# Antibody mutations against a PARP-type domain-containing protein

Target, a PARP-type domain-containing protein from Planctomycetia: MALIFHGQSTCSICGGILQKTDQIVAFAAFIADKGDPLWRYSDSAMHETCVEEWVFRDEFLARYESAREWFRRVQRQYPTLEALGAALHDGHIEYPEK

Starting antibody Fv: VH: DVHLQESGPGLVKPSQSLSLTCYVTGYSITSRGHWTWIRQFPGNKLEWMGYISYEGYIRYNPSLKNRISITRDTSKNQFFLKLNSVTAEDTASYYCAADSDDGYLALDYWGQGTTLTVSS VL: QIVLTQSPAIMSASPGEKVTLTCSASSTVNSPGVYWYQQKPGSSPKLWIYSASNLASGVPARFSGSGSGTSYSLTISSLEAEDGASYFCHQGLSAPLTFGGGTKLEIK

Here is the predicted structure of the unmutated complex.
């Protein structure tokens, strides 16, 4: 989840300052490839009004929800750090990205 | 070196459908980018029609939503425009275009354009 | 929808003159700002200035862009004959993406 410092942090869409009184949405890091055109918006915060009018809105939100579903599946399948570590070591984790 | 080239019929009768193909070479349409259709009317006004993204997400201009379809064939590295129920007001030059890999909403790459005339 | 207004529709200037083209937006377009395209007759538009002030590859240094919010400009510091073209501003922040009506720059 992106860190927000009101009055200092900026909206990743419009570049405007995020005020305490703004309606703000924040996203966890979910895009690993820095070459992805949407990478710069992953792990960031945005004004809700900017998201609603944003040209990439539907694409970005769909990808975010898909990533969250993947994380929920992994957490259910490997509910302890020990189980998760073993699965990663053995290459059993399938990532949602192509 | 990304290259885009439009192909289409040149002339269409009112009430019929316009179908255009964008041939893309030098880059895969599934790697990155927003594969876009733009048209330019007599008098030079430019209108964004919509895009299909490298992952297949689609966005249309609301003014065209009921008449437009953008699709692709990834095995041929092509994307397509279909515009239904055309009228003389759809007479324009049609361009395919794409943004750069750097995540800006700039259309860096344009085809040469193809003129479509709607005439009875 | 964000409306971009360019004035005047046609501008004439002589080589060596400083020329400023303007673009006014109906709503704020701070990031990435407006883009500018150059189009010569018979050719497709070419990206000329991106994110308000950055020159696209191969664009001569006599060109510059500035502005923020709702007011943007493209300036040619010393006009050359090859600069005669139509110039369009464009916003890619809010759907639908929109273009200005263009300014045709004629060289005299």
């Amino acid at each position: 989840m992106a860190l927000i410092f009101h009055g200092q942090s900026t909206c990743s869409i419009c570049g405007g300052i995020l005020q305490k009184t703004d309606q703000i949405v924040a996203f966890a890091a979910f895009i690993a490839d820095k070459g992805d055109p949407l990478w710069r918006y992953s792990d960031s915060a945005m004004h809700e009004t900017c998201v609603e009018e944003w040209v990439f809105r539907d694409e970005f939100l769909a990808r975010y929800e898909s990533a969250r579903e993947w994380f929920r599946r992994v957490q259910r399948q490997y509910p302890t750090l020990e189980a998760l570590g073993a699965a990663l070591h053995d290459g059993h984790i399938e990532y949602p990205e192509k | 070196d990304v290259h885009l080239q439009e192909s289409g019929p040149g002339l269409v009768k009112p009430s019929q459908s316009l179908s255009l193909t964008c041939y893309v070479t030098g880059y895969s349409i599934t790697s990155r980018g927003h594969w876009t259709w733009i048209r330019q009317f007599p008098g030079n006004k430019l209108e964004w029609m919509g895009y299909i993204s490298y992952e297949g997400y689609i966005r249309y201009n609301p003014s065209l939503k009921n008449r437009i379809s953008i699709t692709r064939d990834t095995s041929k590295n092509q994307f397509f425009l279909k515009l239904n129920s055309v009228t003389a007001e759809d007479t324009a030059s049609y361009y395919c275009a794409a943004d750069s890999d750097d995540g800006y909403l700039a259309l860096d790459y344009w085809g040469q354009g193809t003129t479509l005339t709607v005439s009875s | 929808q964000i409306v971009l207004t360019q004035s005047p529709a046609i501008m004439s200037a002589s080589p060596g003159e400083k020329v400023t083209l303007t673009c006014s937006a109906s709503s704020t377009v701070n990031s990435p700002g407006v883009y500018w395209y150059q189009q010569k007759p018979g050719s497709s538009p070419k990206l000329w200035i991106y994110s308000a002030s950055n020159l696209a590859s191969g664009v001569p240094a006599r060109f510059s862009g500035s502005g923020s919010g709702t007011s943007y400009s493209l300036t040619i510091s010393s006009l050359e004959a090859e600069d005669g073209a139509s110039y369009f501003c464009h916003q890619g922040l809010s759907a639908p993406l929109t273009f200005g009506g263009g300014t045709k720059l004629e060289i005299k």

The site combines helical residues (Y41, E52, R57–E59, A62, R63) with loops (I13, C14, D33, G35–L38, E53–F56, E97). Antibody residues carry HC (heavy chain) or LC (light chain), while unprefixed residues are the target's. Numbering is sequential along each chain.

All structures and outcomes here are computed, and none has been tested experimentally. Each mutant is built on and compared with the reference, the best design so far.

## HC R32N/H34N

What happens when two CDR-H1 residues become asparagine?

Prediction: The pair is strongly deleterious. In the reference, HC R32 forms a salt bridge with D33 and hydrogen-bonds to the G35 backbone, while HC H34 packs against F56 and hydrogen-bonds to E59. The model cannot place the mutant reliably. Losing the charge, the ring or both could be responsible.

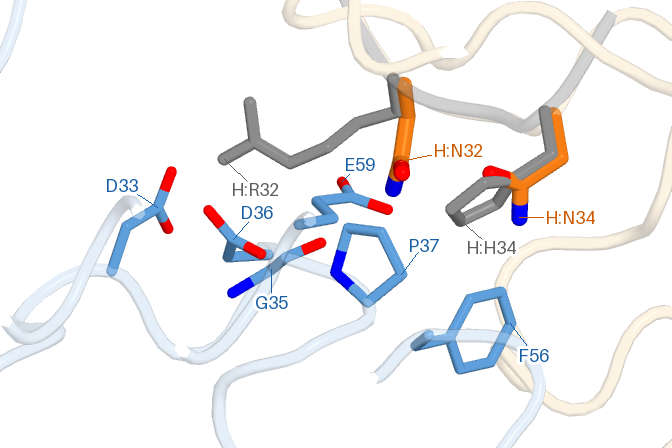
HC R32N/H34N laid onto the reference pose near D33, G35, F56 and E59, with old side chains gray, new ones orange and target residues blue. Each close-up shows one of several predicted models, with close polar atoms joined by dashes; a bond that most other predictions lack is treated as absent in the text.

## HC H34V

How does valine fare in place of this histidine?

Prediction: The mutant ranks worse, and its binding mode is uncertain. Valine cannot hydrogen-bond to E59 and probably offers F56 less surface than a ring does.

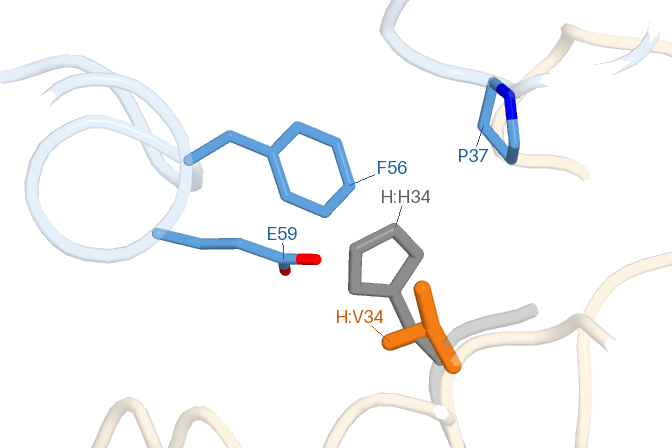
HC H34V beside P37, F56 and E59.

## HC E55Y

What follows from replacing a CDR-H2 glutamate with tyrosine?

Prediction: The mutation is beneficial, and this mutant becomes the reference. The salt bridge with R63 goes, but tyrosine still packs against that arginine and reaches E97 with a hydrogen bond. Nearby, HC S53 gains a hydrogen bond to E59, HC Y54 packs against D36, and HC W48 meets V55. Together these seem to outweigh the lost charge pair.

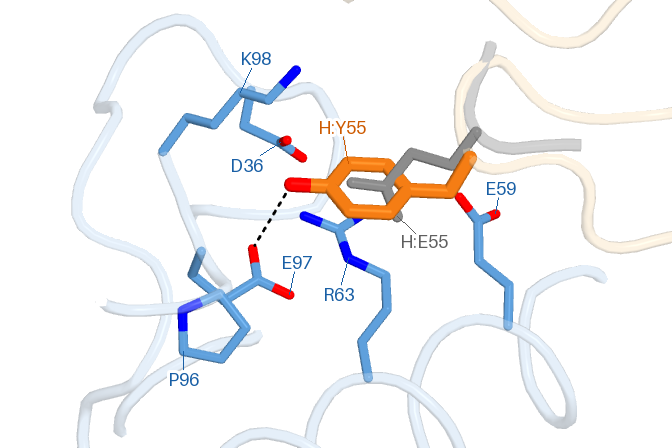
HC E55Y with E59, R63 and E97.

## HC Y55N

How does asparagine compare at the same position?

Prediction: It is expected to bind worse. The R63 packing and E97 bond disappear, leaving only a glancing contact with E59, and the gains at HC W48, HC S53 and HC Y54 vanish too. Asparagine is probably too short to fill this space.

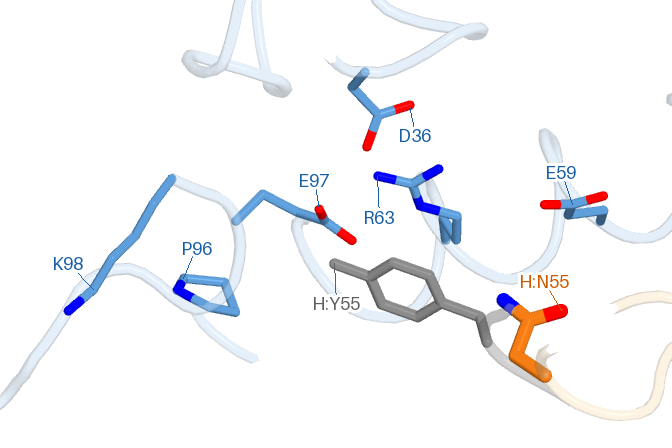
HC Y55N with E59, R63 and E97.

## LC A95K

What does a lysine do in CDR-L3?

Prediction: The effect is negative. Lysine keeps alanine's backbone hydrogen bond with E53 and its packing on V55, and also lies against E53 without forming a salt bridge. HC R59 trades its bond to the W54 backbone for a salt bridge with D58, and CDR-L1 gains contact with C14. These changes do not readily explain the decline.

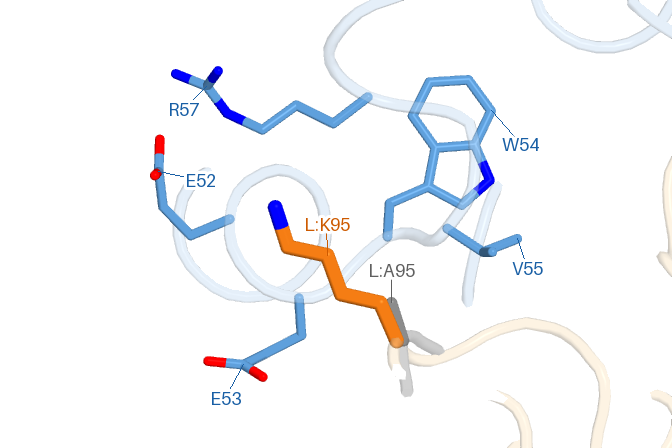
LC A95K beside E53, W54 and V55.

## HC Y57H/D101F

What comes of histidine in CDR-H2 together with phenylalanine in CDR-H3?

Prediction: The mutant ranks far worse, with no dependable placement. HC Y57 ordinarily rests on the helix at E59, A62 and R63, whereas HC D101 only grazes P37. A smaller ring may cover the helix poorly, but the added phenylalanine could also be at fault.

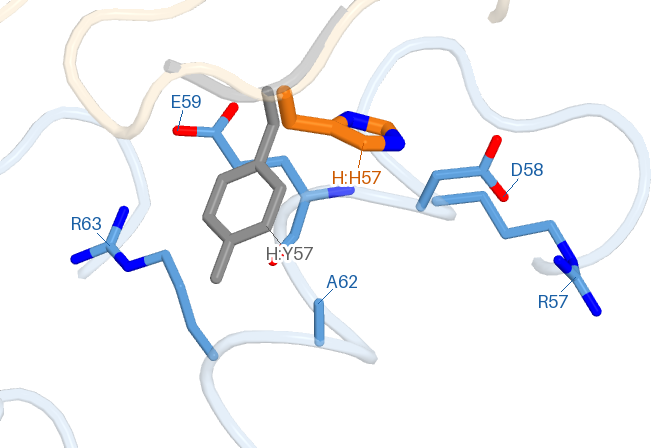
HC Y57H laid onto the reference pose near E59, A62 and R63.

## HC G103D

What happens when a CDR-H3 glycine becomes aspartate?

Prediction: Binding is much less likely, and the model settles on no clear arrangement. The glycine's backbone hydrogen-bonds to Y41. A charged side chain may crowd this close approach or disfavor a loop shape that glycine allows.

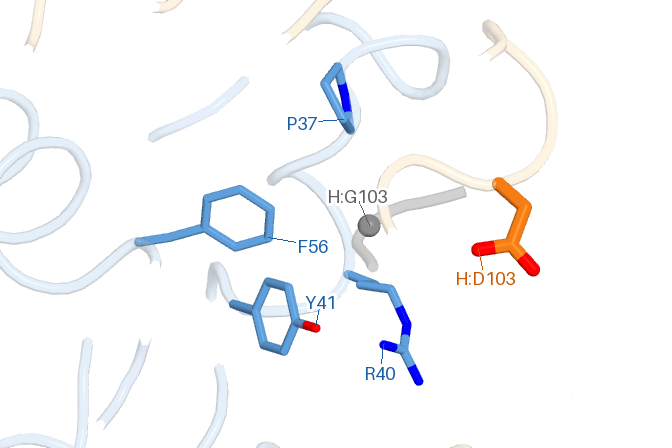
HC G103D laid onto the reference pose near P37, R40, Y41 and F56.

## HC S53A with LC L93S

How do smaller side chains in CDR-H2 and CDR-L3 fare together?

Prediction: The combination is strongly deleterious, and its pose is unreliable. Alanine lacks the hydroxyl that HC S53 offers E59. LC L93 packs against I13 and forms a backbone hydrogen bond with V55; serine could keep that bond but has little hydrophobic bulk. Either loss may matter.

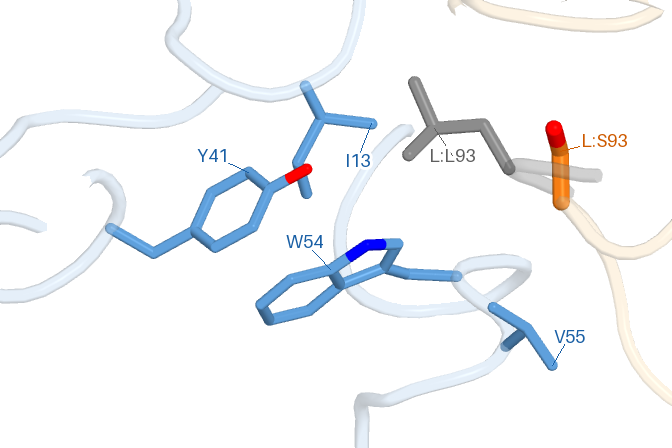
LC L93S near I13, Y41, W54 and V55.

## LC G92R

What is the effect of exchanging a CDR-L3 glycine for arginine?

Prediction: The mutant is expected to bind worse. Glycine only brushes V55, and arginine adds little beyond brushing F56. HC G103 loses its bond to Y41, HC L105 leaves V55 for P37, and HC Y54 gains packing on R63. The bulky side chain may be displacing CDR-H3.

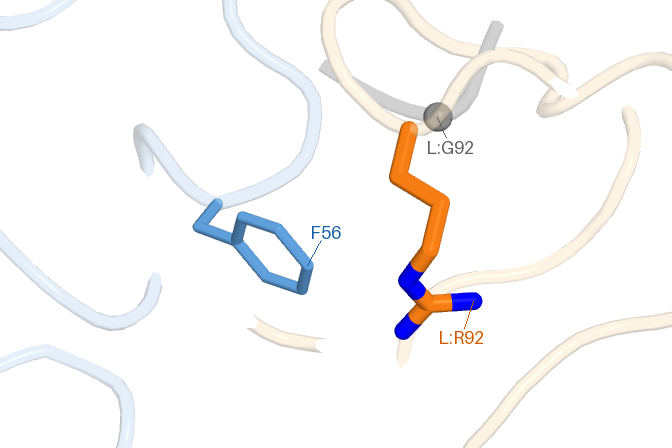
LC G92R beside F56.

## HC H34Y with LC L93M

What results from tyrosine in CDR-H1 plus methionine in CDR-L3?

Prediction: The effect is positive, and both mutations enter the reference. Tyrosine keeps the F56 packing and E59 hydrogen bond while also packing against E59. Methionine retains the backbone bond with V55 but loses I13. Elsewhere, the HC D102 backbone bonds to R40, LC N30 meets C14, and HC W48 leaves V55. The larger ring plausibly helps, though neither mutation is tested alone.

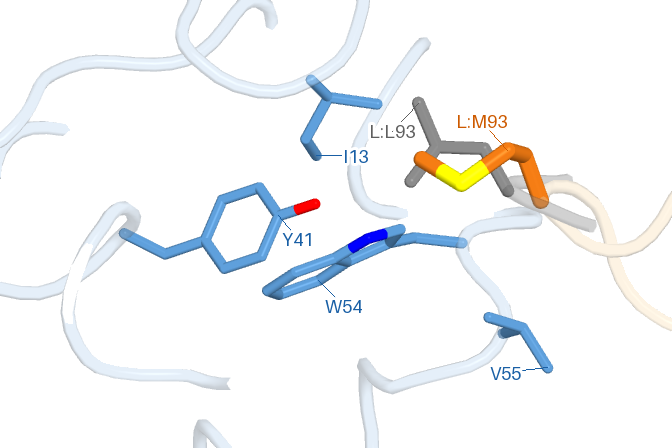
LC L93M near I13, Y41, W54 and V55.

## HC Y55R/Y57R

How do arginines compare with two CDR-H2 tyrosines?

Prediction: The mutant ranks far worse. HC R55 forms a salt bridge with E97 but packs against the like-charged R63. HC R57 keeps contact with E59 while losing A62 and R63. Repulsion and poorer coverage of the helix probably outweigh the salt bridge and new packing elsewhere on I13, P37 and V55.

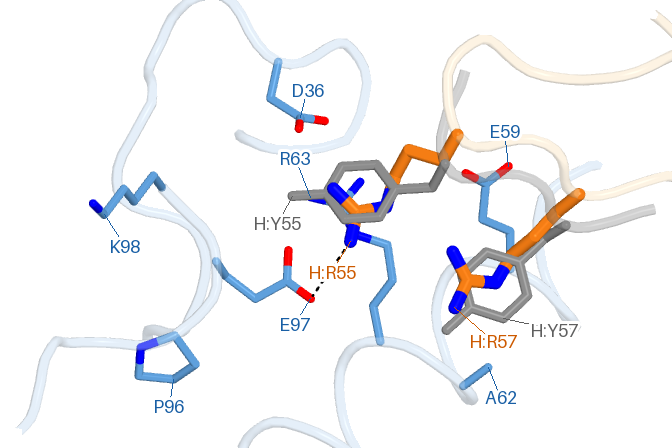
HC Y55R/Y57R with E59, A62, R63 and E97.

## LC N30S

What does serine do in place of a CDR-L1 asparagine?

Prediction: The mutation is neutral, so the reference stays. Packing on C14 fades to light contact with I13 and C14, while HC Y34 gains packing on P37. This edge of the interface seems tolerant of the change.

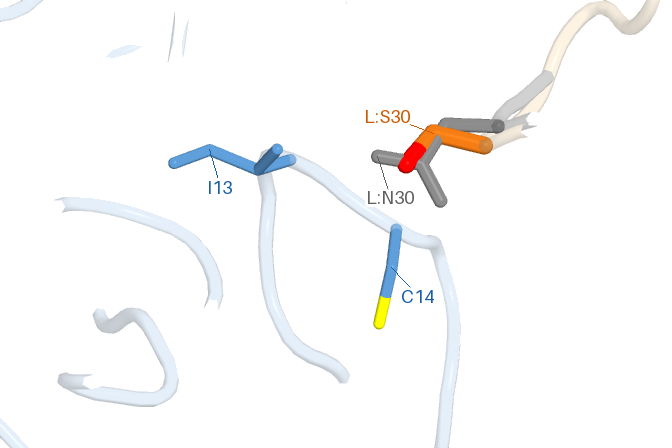
LC N30S beside I13 and C14.

## HC Y34R/S53K

What happens with basic residues in both CDR-H1 and CDR-H2?

Prediction: The mutant is far less likely to bind, and the model finds no trustworthy pose. Both original residues hydrogen-bond to E59, so positive charges might seem suitable. However, the long side chains may crowd that glutamate, and F56 loses an aromatic partner.

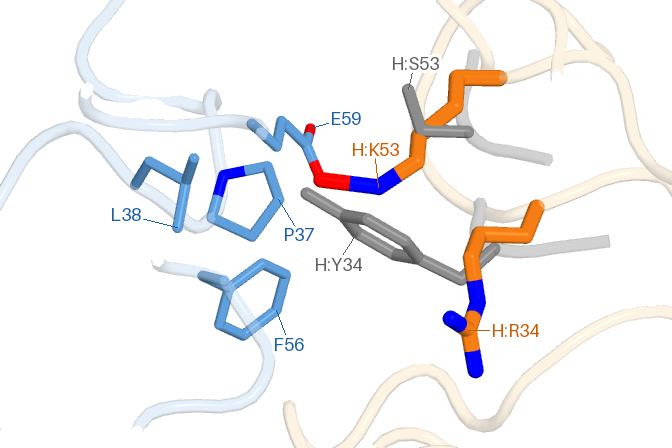
HC Y34R/S53K near P37, L38, F56 and E59.

## HC Y34L/Y57F

How do leucine and phenylalanine fare in place of these tyrosines?

Prediction: The effect is strongly negative, leaving the binding mode unresolved. Leucine cannot hydrogen-bond to E59 and has no ring for F56, echoing the earlier valine. Phenylalanine keeps the ring that covers A62 and R63, so leucine is the likelier cause, although the pair cannot establish that.

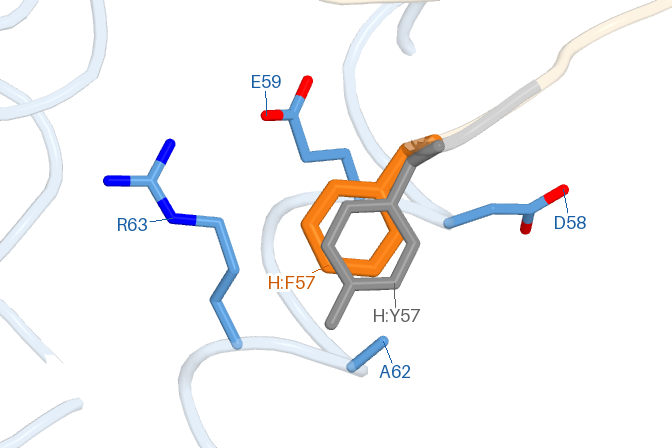
HC Y57F laid onto the reference pose near E59, A62 and R63.

## HC D101M with LC A95V

What follows from methionine in CDR-H3 plus valine in CDR-L3?

Prediction: The mutant ranks better and becomes the reference. Neither aspartate nor methionine at HC 101 contacts the target consistently. Valine keeps the backbone bond with E53 and packs against V55, a contact alanine no longer makes in the preceding reference. HC R59 also gains packing on D58. A compact hydrophobic group may suit V55, but an indirect contribution from methionine remains possible.

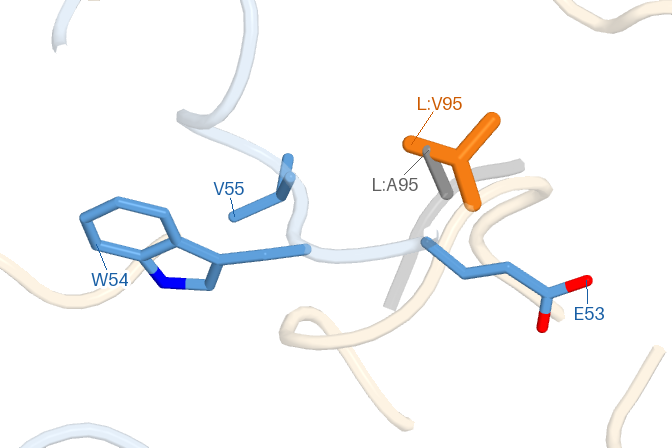
LC A95V beside E53, W54 and V55.

## The resulting design

The best design carries HC H34Y/E55Y/D101M and LC L93M/A95V. It ranks far better than the start, with moderate confidence in its modelled interface.

Final sequence: VH: DVHLQESGPGLVKPSQSLSLTCYVTGYSITSRGYWTWIRQFPGNKLEWMGYISYYGYIRYNPSLKNRISITRDTSKNQFFLKLNSVTAEDTASYYCAADSMDGYLALDYWGQGTTLTVSS VL: QIVLTQSPAIMSASPGEKVTLTCSASSTVNSPGVYWYQQKPGSSPKLWIYSASNLASGVPARFSGSGSGTSYSLTISSLEAEDGASYFCHQGMSVPLTFGGGTKLEIK

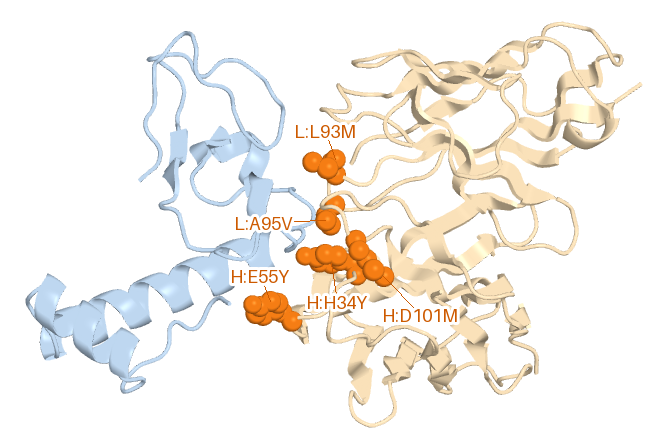
The final complex, with the target pale blue, the antibody pale orange and side chains that differ from the start as orange spheres.

## What this target wants

The predictions favor aromatic residues around F56, E59 and R63. HC 34 does best with a ring that can also hydrogen-bond to E59, supported by the small hydroxyl side chain of HC S53. Tyrosine at HC 55 spans R63 and E97, the clearest gain from a single mutation. HC Y54 bonds to D36 and R63, and HC Y57 covers the helix, though its mutations are tested only in pairs.

On either side, the favored designs keep HC R32 paired with D33 and hydrogen bonds from CDR-L3 to the E53 and V55 backbones. Hydrophobic residues at LC 95 and LC 97 rest on V55, as HC L105 does on F56.

The predictions argue against replacing the glycines at HC 103 and LC 92 with charged residues, shortening HC 55, or removing the ring at HC 34. They also discourage adding positive charge simply because the site has acidic residues: every mutant that introduces lysine or arginine ranks worse.